Mutating an antibody Fv against a Variovorax monooxygenase

The target was antibiotic biosynthesis monooxygenase from Variovorax: MPPSLKSLGSAESALRANHHVIVVKLPIKAGCEDFFLARMAPVVEASQIEPGVLIYQLHRGTEDASEFVTYGLFTDHNAFEQHLNSAHVSNWLAGSSAWLAAPMVVSHYALHDAA

The starting Fv, with its heavy chain (HC) and light chain (LC) each numbered sequentially: VH: QVQLVQSGAEVKKPGSSVKVSCKASGYTFTSYYIHWVRQAPGQGLEWIGYINPSNGKTEYNQKFKDKATITADESTNTAYMELSSLRSEDTAVYYCARRISFHDYWGQGTLVTVSS VL: DIQMTQSPSTLSASVGDRVTITCSASSSVGVLHWYQQKPGKAPKLLIYTNFQPESGVPARFSGSGSGTEFTLTISSLQPDDFATYYCHQSKNNLWTFGQGTKVEVK

Modelled complex:
């Protein structure tokens, strides 16, 4: 179960203002989906236990089953940088051309409705 | 607008020290690392180290571990880098940078000249 | 200590040329960036995370490679592209730059 942001108090609302959301679109080569999922599973598990990672989830496209998205909620941008430069993410990126059909698309968001 | 504004040029004698400032504005100072990079005249870029302003944690390039001290002051949104025991080979432009994976912001650079 | 070696150190080229710069890492890295620097200016990010162009970077710039071997390509060199280029790795937040490649007018 992902943690609920709505359960945070007023002091923790101020901390949520620093939250950093990363959405990564992952287009996977047709026929490589099971290989990708096997390589991605340990990355998801390792990412979910990083101290500054509040949510880290892999989603599969309902209209295109070869398209995936990761959703990551980080306590701040430094937490995202630690995640990006971690061994588990770096090692995954180094091998990623084997299953990516096109470059991944990285989108950044900040919490809009913190107040 | 995100800005990193550094202190002005310095001329120093060998054996002295210098402290370069980097004042940040336009963003939440504690949410981003500040990195320091130097460039000697006509030379390439060398990474010195970083600070996490939220907790004061630093990491240094091994080459600069006994040369540089990086600090941050949350109350003024300012990072500092102090260089000790200056030698002529420390003559360089020193940059602060706020780096993220998809954008970065660099200070204008601070020339430190070490000469007798 | 991950060392980054760029090749060539200097490259003479004409407007319209295809330019290729290579960067070799002493051990595998997952994240590699490319910077452009003009005299008297701070470095400017061109390509982040191997092949993602920075906002406003012209389409003629592209990055490729993985693991230990990376390439920056300028498909048709323009007058604004004469500059020094650096590769940069950031594994474990410990930065290393290549020594630079100066692209100059032939």
């Amino acid at each position: 179960m992902p943690p609920s942001l709505k359960s945070l108090g007023s002091a923790e609302s101020a901390l949520r203002a620093n939250h950093h959301v990363i959405v990564v679109k992952l287009p996977i080569k047709a026929g490589c989906e099971d290989f990708f999922l096997a390589r991605m599973a340990p990355v998801v598990e390792a990412s979910q236990i990083e101290p500054g990672v509040l949510i880290y989830q892999l989603h599969r496209g309902t209209e295109d089953a070869s398209e995936f998205v990761t959703y990551g909620l980080f306590t701040d941008h430094n937490a995202f940088e630690q995640h990006l430069n971690s061994a588990h993410v770096s090692n995954w990126l180094a091998g990623s051309s084997a299953w990516l059909a096109a470059p991944m698309v990285v989108s950044h968001y900040a919490l809009h409705d913190a107040a | 607008q995100v800005q990193l504004v550094q202190s002005g040029a310095e001329v120093k004698k060998p054996g002295s020290s210098v402290k370069v400032s980097c004042k940040a504005s336009g963003y939440t100072f504690t949410s981003y690392y500040i990195h320091w990079v130097r460039q000697a005249p006509g030379q390439g870029l060398e990474w010195i180290g970083y600070i996490n302003p939220s907790n004061g944690k630093t990491e240094y390039n091994q080459k600069f571990k006994d040369k540089a001290t990086i600090t941050a002051d949350e109350s003024t949104n300012t990072a500092y880098m102090e260089l000790s025991s200056l030698r002529s080979e420390d003559t360089a432009v020193y940059y602060c940078a706020r780096r993220i994976s998809f954008h970065d912001y660099w200070g204008q650079g601070t020339l430190v000249t070490v000469s007798s | 200590d991950i060392q980054m070696t760029q090749s060539p150190s200097t490259l003479s080229a004409s407007v319209g040329d295809r330019v290729t710069i290579t960067c070799s890492a002493s051990s595998s890295v997952g994240v590699l960036h490319w910077y452009q620097q003009k005299p008297g200016k701070a470095p400017k990010l061109l390509i982040y995370t191997n092949f993602q162009p920075e906002s406003g970077v012209p389409a003629r710039f592209s990055g490729s490679g993985s693991g230990t071997e990376f390439t920056l390509t300028i498909s048709s060199l323009q007058p604004d592209d004469f500059a020094t280029y650096y590769c940069h790795q950031s594994k474990n937040n410990l930065w290393t730059f290549g020594q630079g490649t100066k692209v100059e007018v032939k």

All structures and binding outcomes here were predicted by computation, not measured.

1. The first variant was HC I100P/LC V29I. HC Ile100, in CDR-H3, rested against target His77, while LC Val29, in CDR-L1, only grazed target Ala94. The predicted interaction with the target suffered. No reliable pose emerged. Proline may have distorted the loop by restricting its backbone, but the effects of the two mutations could not be separated.

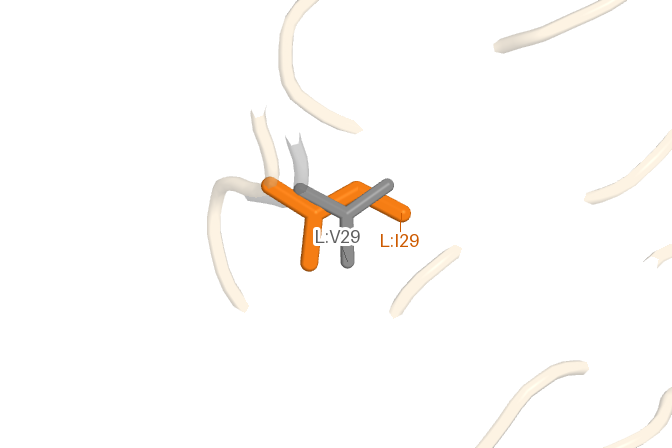
LC V29I, with the old side chain in gray and the new in orange; target residues, blue in close-ups, are too distant to be drawn here. Only one of the repeated predictions is pictured each time, with dashes for its possible hydrogen bonds; the text goes by what most predictions agree on, which may be fewer bonds.

2. HC I100R changed only the isoleucine lying against target His77. The predicted call was reduced binding relative to the starting design. The complex could not be modelled with confidence. A long, charged arginine was probably a poor fit for a site that had held a compact, branched side chain.

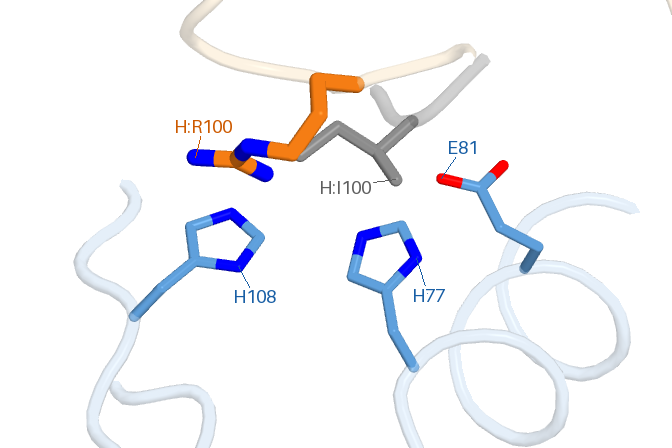
HC I100R, shown with target His77, Glu81 and His108.

3. HC S101R/F102T altered the next residues of CDR-H3. HC Ser101 brushed target His77, Phe80, Leu84 and His108, and HC Phe102 leaned on that same His108. Given these mutations, the binder was expected to bind the target worse. Its placement became uncertain. Crowding by the arginine, loss of the aromatic ring, or both could have been responsible.

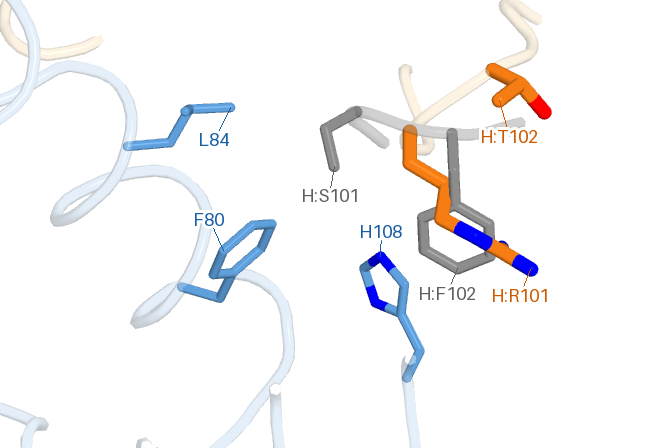
HC S101R/F102T, shown with target Phe80, Leu84 and His108.

4. HC Y32F/LC S90I removed a hydroxyl from each chain. HC Tyr32, in CDR-H1, sat against target His77, and LC Ser90, in CDR-L3, hydrogen-bonded to target Asn85. The variant was predicted to hold the target more loosely than the starting design did. It gave no dependable pose. Isoleucine cannot make serine's side-chain hydrogen bond, a plausible cost, though the tyrosine hydroxyl may also have mattered.

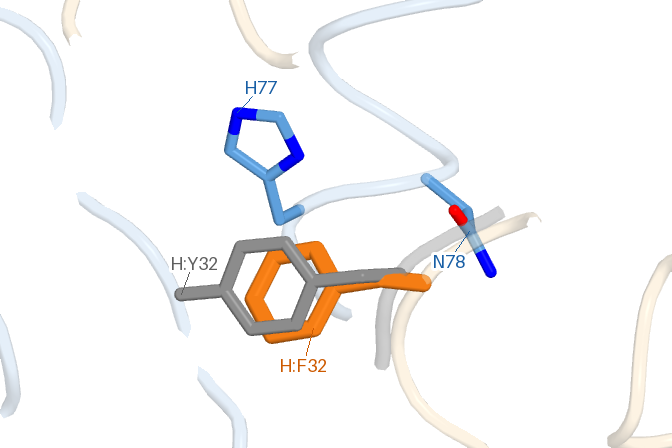
HC Y32F, with the variant laid onto the earlier design's pose beside target His77 and Asn78.

5. HC I100T put a smaller, more polar residue in place of the isoleucine touching target His77. The binder showed parity in predicted affinity with the starting design, which remained the best design so far. HC Thr100 still lay against target His77. Threonine, like isoleucine, branches at its beta carbon, and that shared shape may have preserved the contact.

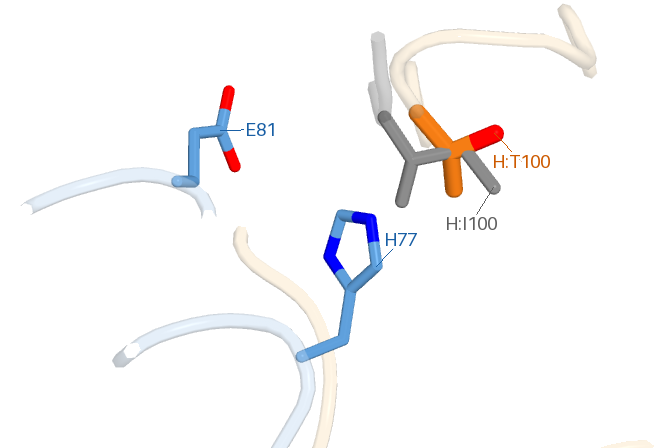
HC I100T, shown with target His77 and Glu81.

6. HC S31N/I100L paired mutations in CDR-H1 and CDR-H3. HC Ser31 shared a backbone-to-backbone hydrogen bond with target Asn78, and HC Ile100 contacted the neighbouring target His77. The predicted effect on affinity was detrimental. No new contacts could be assigned reliably. Leucine lacks the beta branch of isoleucine and threonine, which fitted a shape preference at HC position 100, but the asparagine could equally have been at fault.

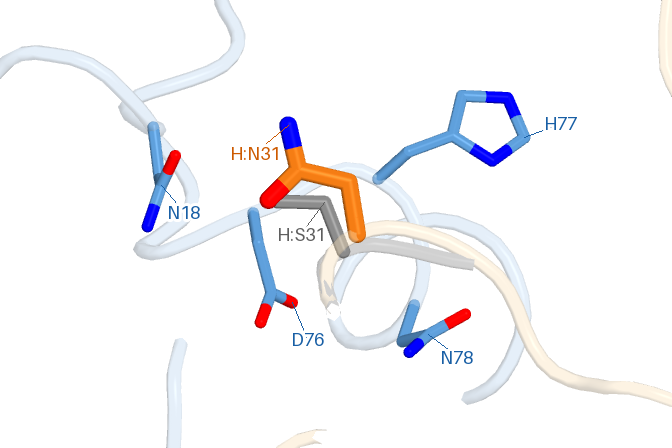
HC S31N, shown with target Asn18, Asp76, His77 and Asn78.

7. HC S31L/LC G30Q enlarged two small residues. HC Ser31 made its backbone bond to target Asn78, while LC Gly30, in CDR-L1, skimmed target Ser90, Leu93 and Ala94. The modelled interaction suffered, and the starting design was kept. The pose was unresolved. Glutamine may have lacked room beside the target helix, although the leucine could not be ruled out.

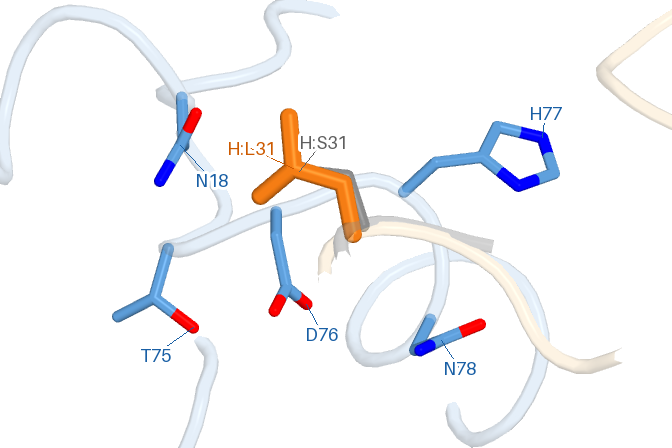
HC S31L, with the variant laid onto the earlier design's pose near target Asn18, Thr75, Asp76, His77 and Asn78.

8. LC T49W replaced a CDR-L2 threonine that had no consistent contact with the target. The predicted call was enhanced binding, making this the best design so far. LC Trp49 settled against target Phe80, Leu84 and Val106, while LC Val31 lost its contact with target Leu84. The large indole ring probably helped by covering a hydrophobic patch, spanning helix and strand, that threonine could not reach.

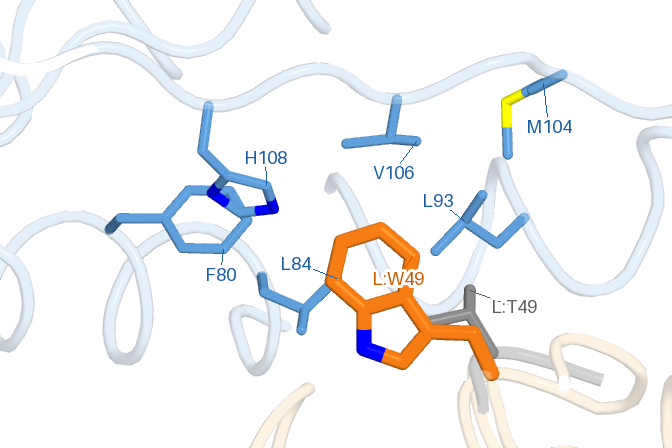
LC T49W, shown with target Phe80, Leu84, Leu93, Met104, Val106 and His108.

9. HC R99N was made in the design carrying LC Trp49, where HC Arg99 of CDR-H3 formed a salt bridge with target Glu81. Given this mutation, the binder was expected to bind far worse. No trustworthy pose was found. Asparagine is shorter than arginine and uncharged, so losing the salt bridge was the likely cause.

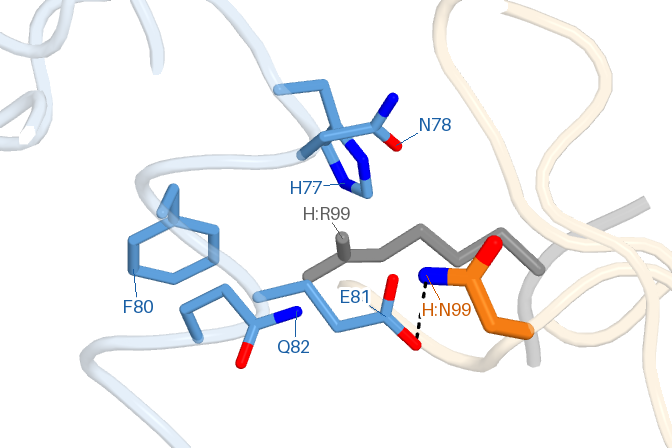
HC R99N, shown with target His77, Asn78, Phe80, Glu81 and Gln82.

10. HC Y32S exchanged the CDR-H1 tyrosine resting on target His77 for serine. The variant was predicted to hold the target far more loosely than the best design so far. Its binding geometry was uncertain. Serine offers a hydroxyl but neither the reach nor the flat surface of tyrosine, suggesting that the ring mattered against the histidine.

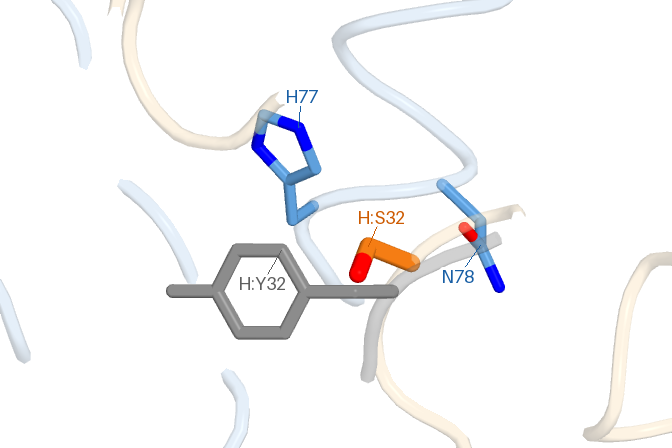
HC Y32S, shown with target His77 and Asn78.

11. HC S54Y/LC N50F introduced aromatic rings into CDR-H2 and CDR-L2. Neither HC Ser54 nor LC Asn50 had touched the target steadily. The binder showed a loss in predicted affinity relative to the best design so far. With no old contacts to lose and no reliable new pose, the contacts did not explain this result.

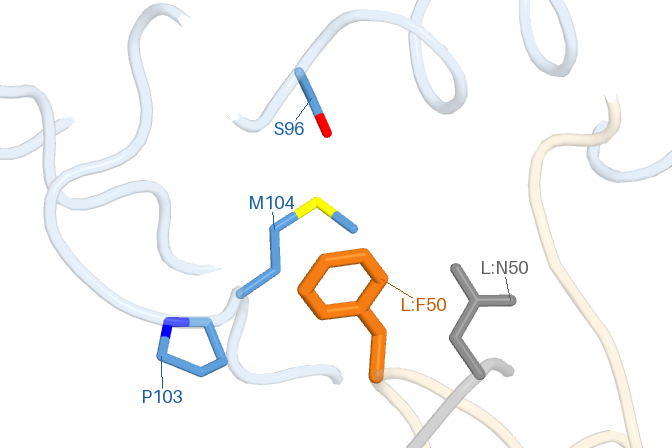
LC N50F, with the variant laid onto the earlier design's pose near target Ser96, Pro103 and Met104.

12. LC Y48E/N50F combined the same phenylalanine with a framework mutation just before CDR-L2. Neither LC Tyr48 nor LC Asn50 had a lasting target contact. The predicted interaction benefited, and both mutations joined LC Trp49 in the best design so far. LC Phe50 nestled against target Leu93 and Met104, while LC Glu48 made no steady contact. Elsewhere, HC Phe102, LC Val31 and LC Asn93 gained packing against target Val106, Leu84 and Asn85, respectively, and LC Phe51 left target Pro103. Wider hydrophobic coverage was a plausible reason, though the glutamate may have contributed indirectly.

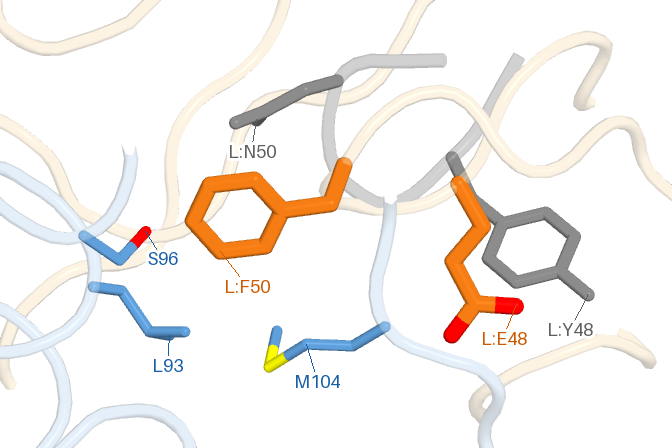
LC Y48E/N50F, shown with target Leu93, Ser96 and Met104.

13. LC F50D swapped the phenylalanine lying on target Leu93 and Met104 for aspartate. The predicted effect on affinity was strongly detrimental. LC Asp50 kept no stable contact with the target. A short, charged side chain was presumably ill suited to this nonpolar surface, which supported a real role for the phenylalanine.

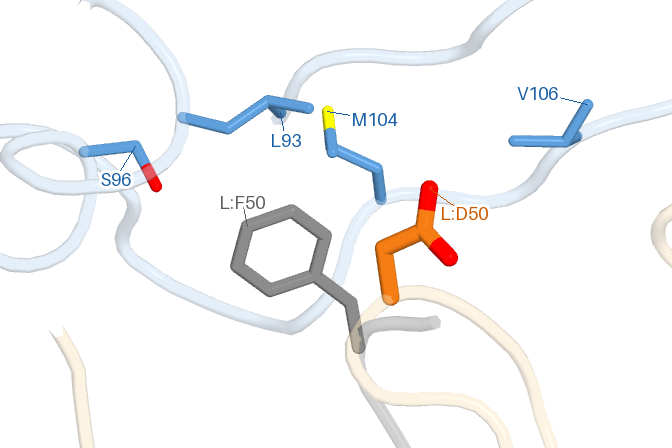
LC F50D, shown with target Leu93, Ser96, Met104 and Val106.

14. LC G30V added a branched side chain where glycine had lightly touched target Ser90, Leu93 and Ala94. The predicted call was greatly reduced binding. The binder could not be placed with confidence. Like the earlier variant with glutamine here, this suggested either little room beside the target helix or a loop conformation that needed glycine.

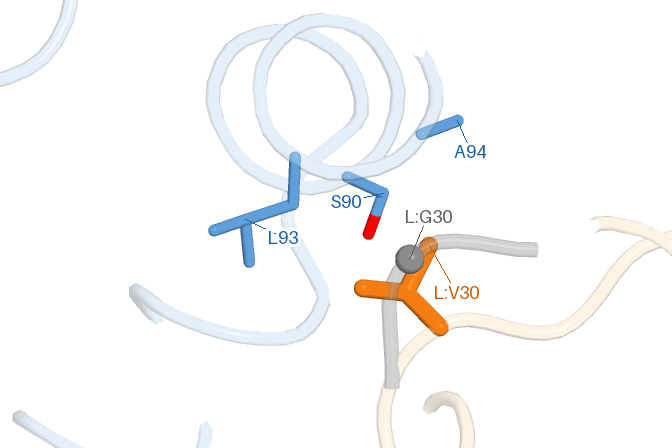
LC G30V, shown with target Ser90, Leu93 and Ala94.

15. HC S54Y/LC W49T revisited the CDR-H2 tyrosine and restored the original CDR-L2 threonine, with LC Glu48 and Phe50 retained. HC Ser54 had no regular target contact, whereas LC Trp49 covered target Phe80, Leu84 and Val106. Given these mutations, the binder was expected to bind far better, and both were kept. The pose shifted: HC Tyr54 met target Asn18, and LC Thr49 made no steady contact. HC Tyr32 and Ile100 gained packing on target His20 and His108, respectively, and HC Arg99 gained a backbone hydrogen bond to target His77. HC Thr30, Ser31 and Tyr33 lost their backbone bonds to target Asn78. Removing the bulky tryptophan may have let the Fv resettle with the new tyrosine in reach of the target. That would fit variant 11, which carried both residues and fared worse, but it also lacked LC Glu48, so no single mutation could be credited.

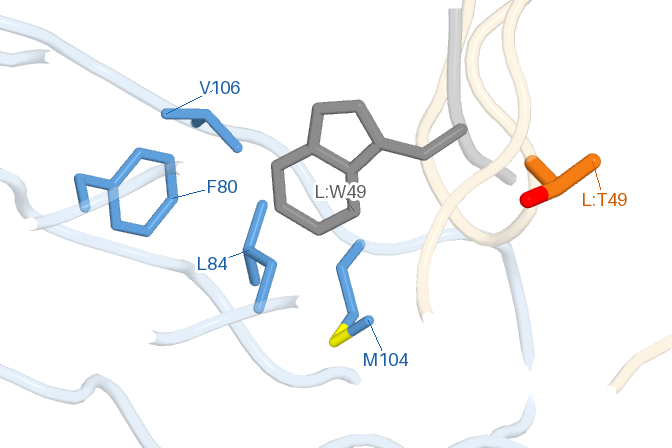
LC W49T, shown with target Phe80, Leu84, Met104 and Val106.

Variant 15 was the best design overall, with a confidently modelled interface and far better predicted binding than the start. It differed from the start by HC S54Y/LC Y48E/LC N50F: VH: QVQLVQSGAEVKKPGSSVKVSCKASGYTFTSYYIHWVRQAPGQGLEWIGYINPYNGKTEYNQKFKDKATITADESTNTAYMELSSLRSEDTAVYYCARRISFHDYWGQGTLVTVSS VL: DIQMTQSPSTLSASVGDRVTITCSASSSVGVLHWYQQKPGKAPKLLIETFFQPESGVPARFSGSGSGTEFTLTISSLQPDDFATYYCHQSKNNLWTFGQGTKVEVK

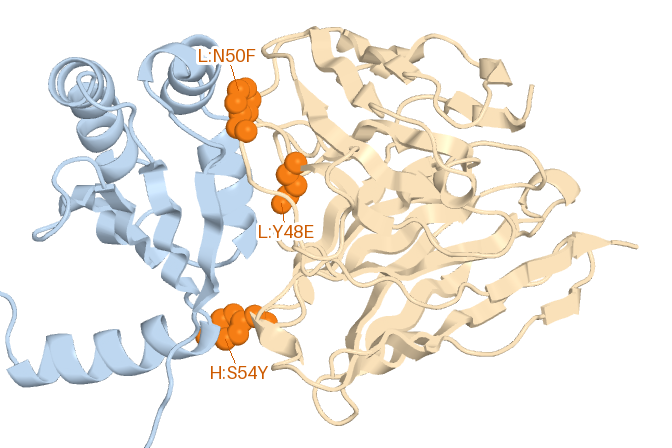
The whole final complex, with the target in pale blue, the binder in pale orange and side chains that differ from the start as orange spheres.

On the heavy chain, the predictions favored arginine at position 99 to pair with target Glu81, and tyrosine at 32 to lie against target His20 and His77. HC position 100 appeared to suit a compact, beta-branched side chain, with isoleucine reaching target His77 and His108. HC Tyr54 added a contact with target Asn18, although its value was seen only in combination.

On the light chain, they favored aromatic cover for the target's hydrophobic patch. In the final pose, LC Phe50 lay on target Leu93, and LC Phe51 on target Leu84, Met104 and Val106, while the backbones of LC Phe50 and Gln52 hydrogen-bonded to that of target Met104. Polar LC Ser90, Asn92 and Asn93 supplied hydrogen bonds along the target helix bearing Asn78, Glu81 and Gln82. LC position 30 was best left as glycine, its backbone bonding to target Asn85.

The predictions argued against shortening HC Arg99 or Tyr32, putting arginine at HC position 100 or aspartate at LC position 50, and enlarging LC Gly30. Bulk at LC position 49 depended on context: tryptophan improved predicted binding in the starting design, yet the most favored combination did without it.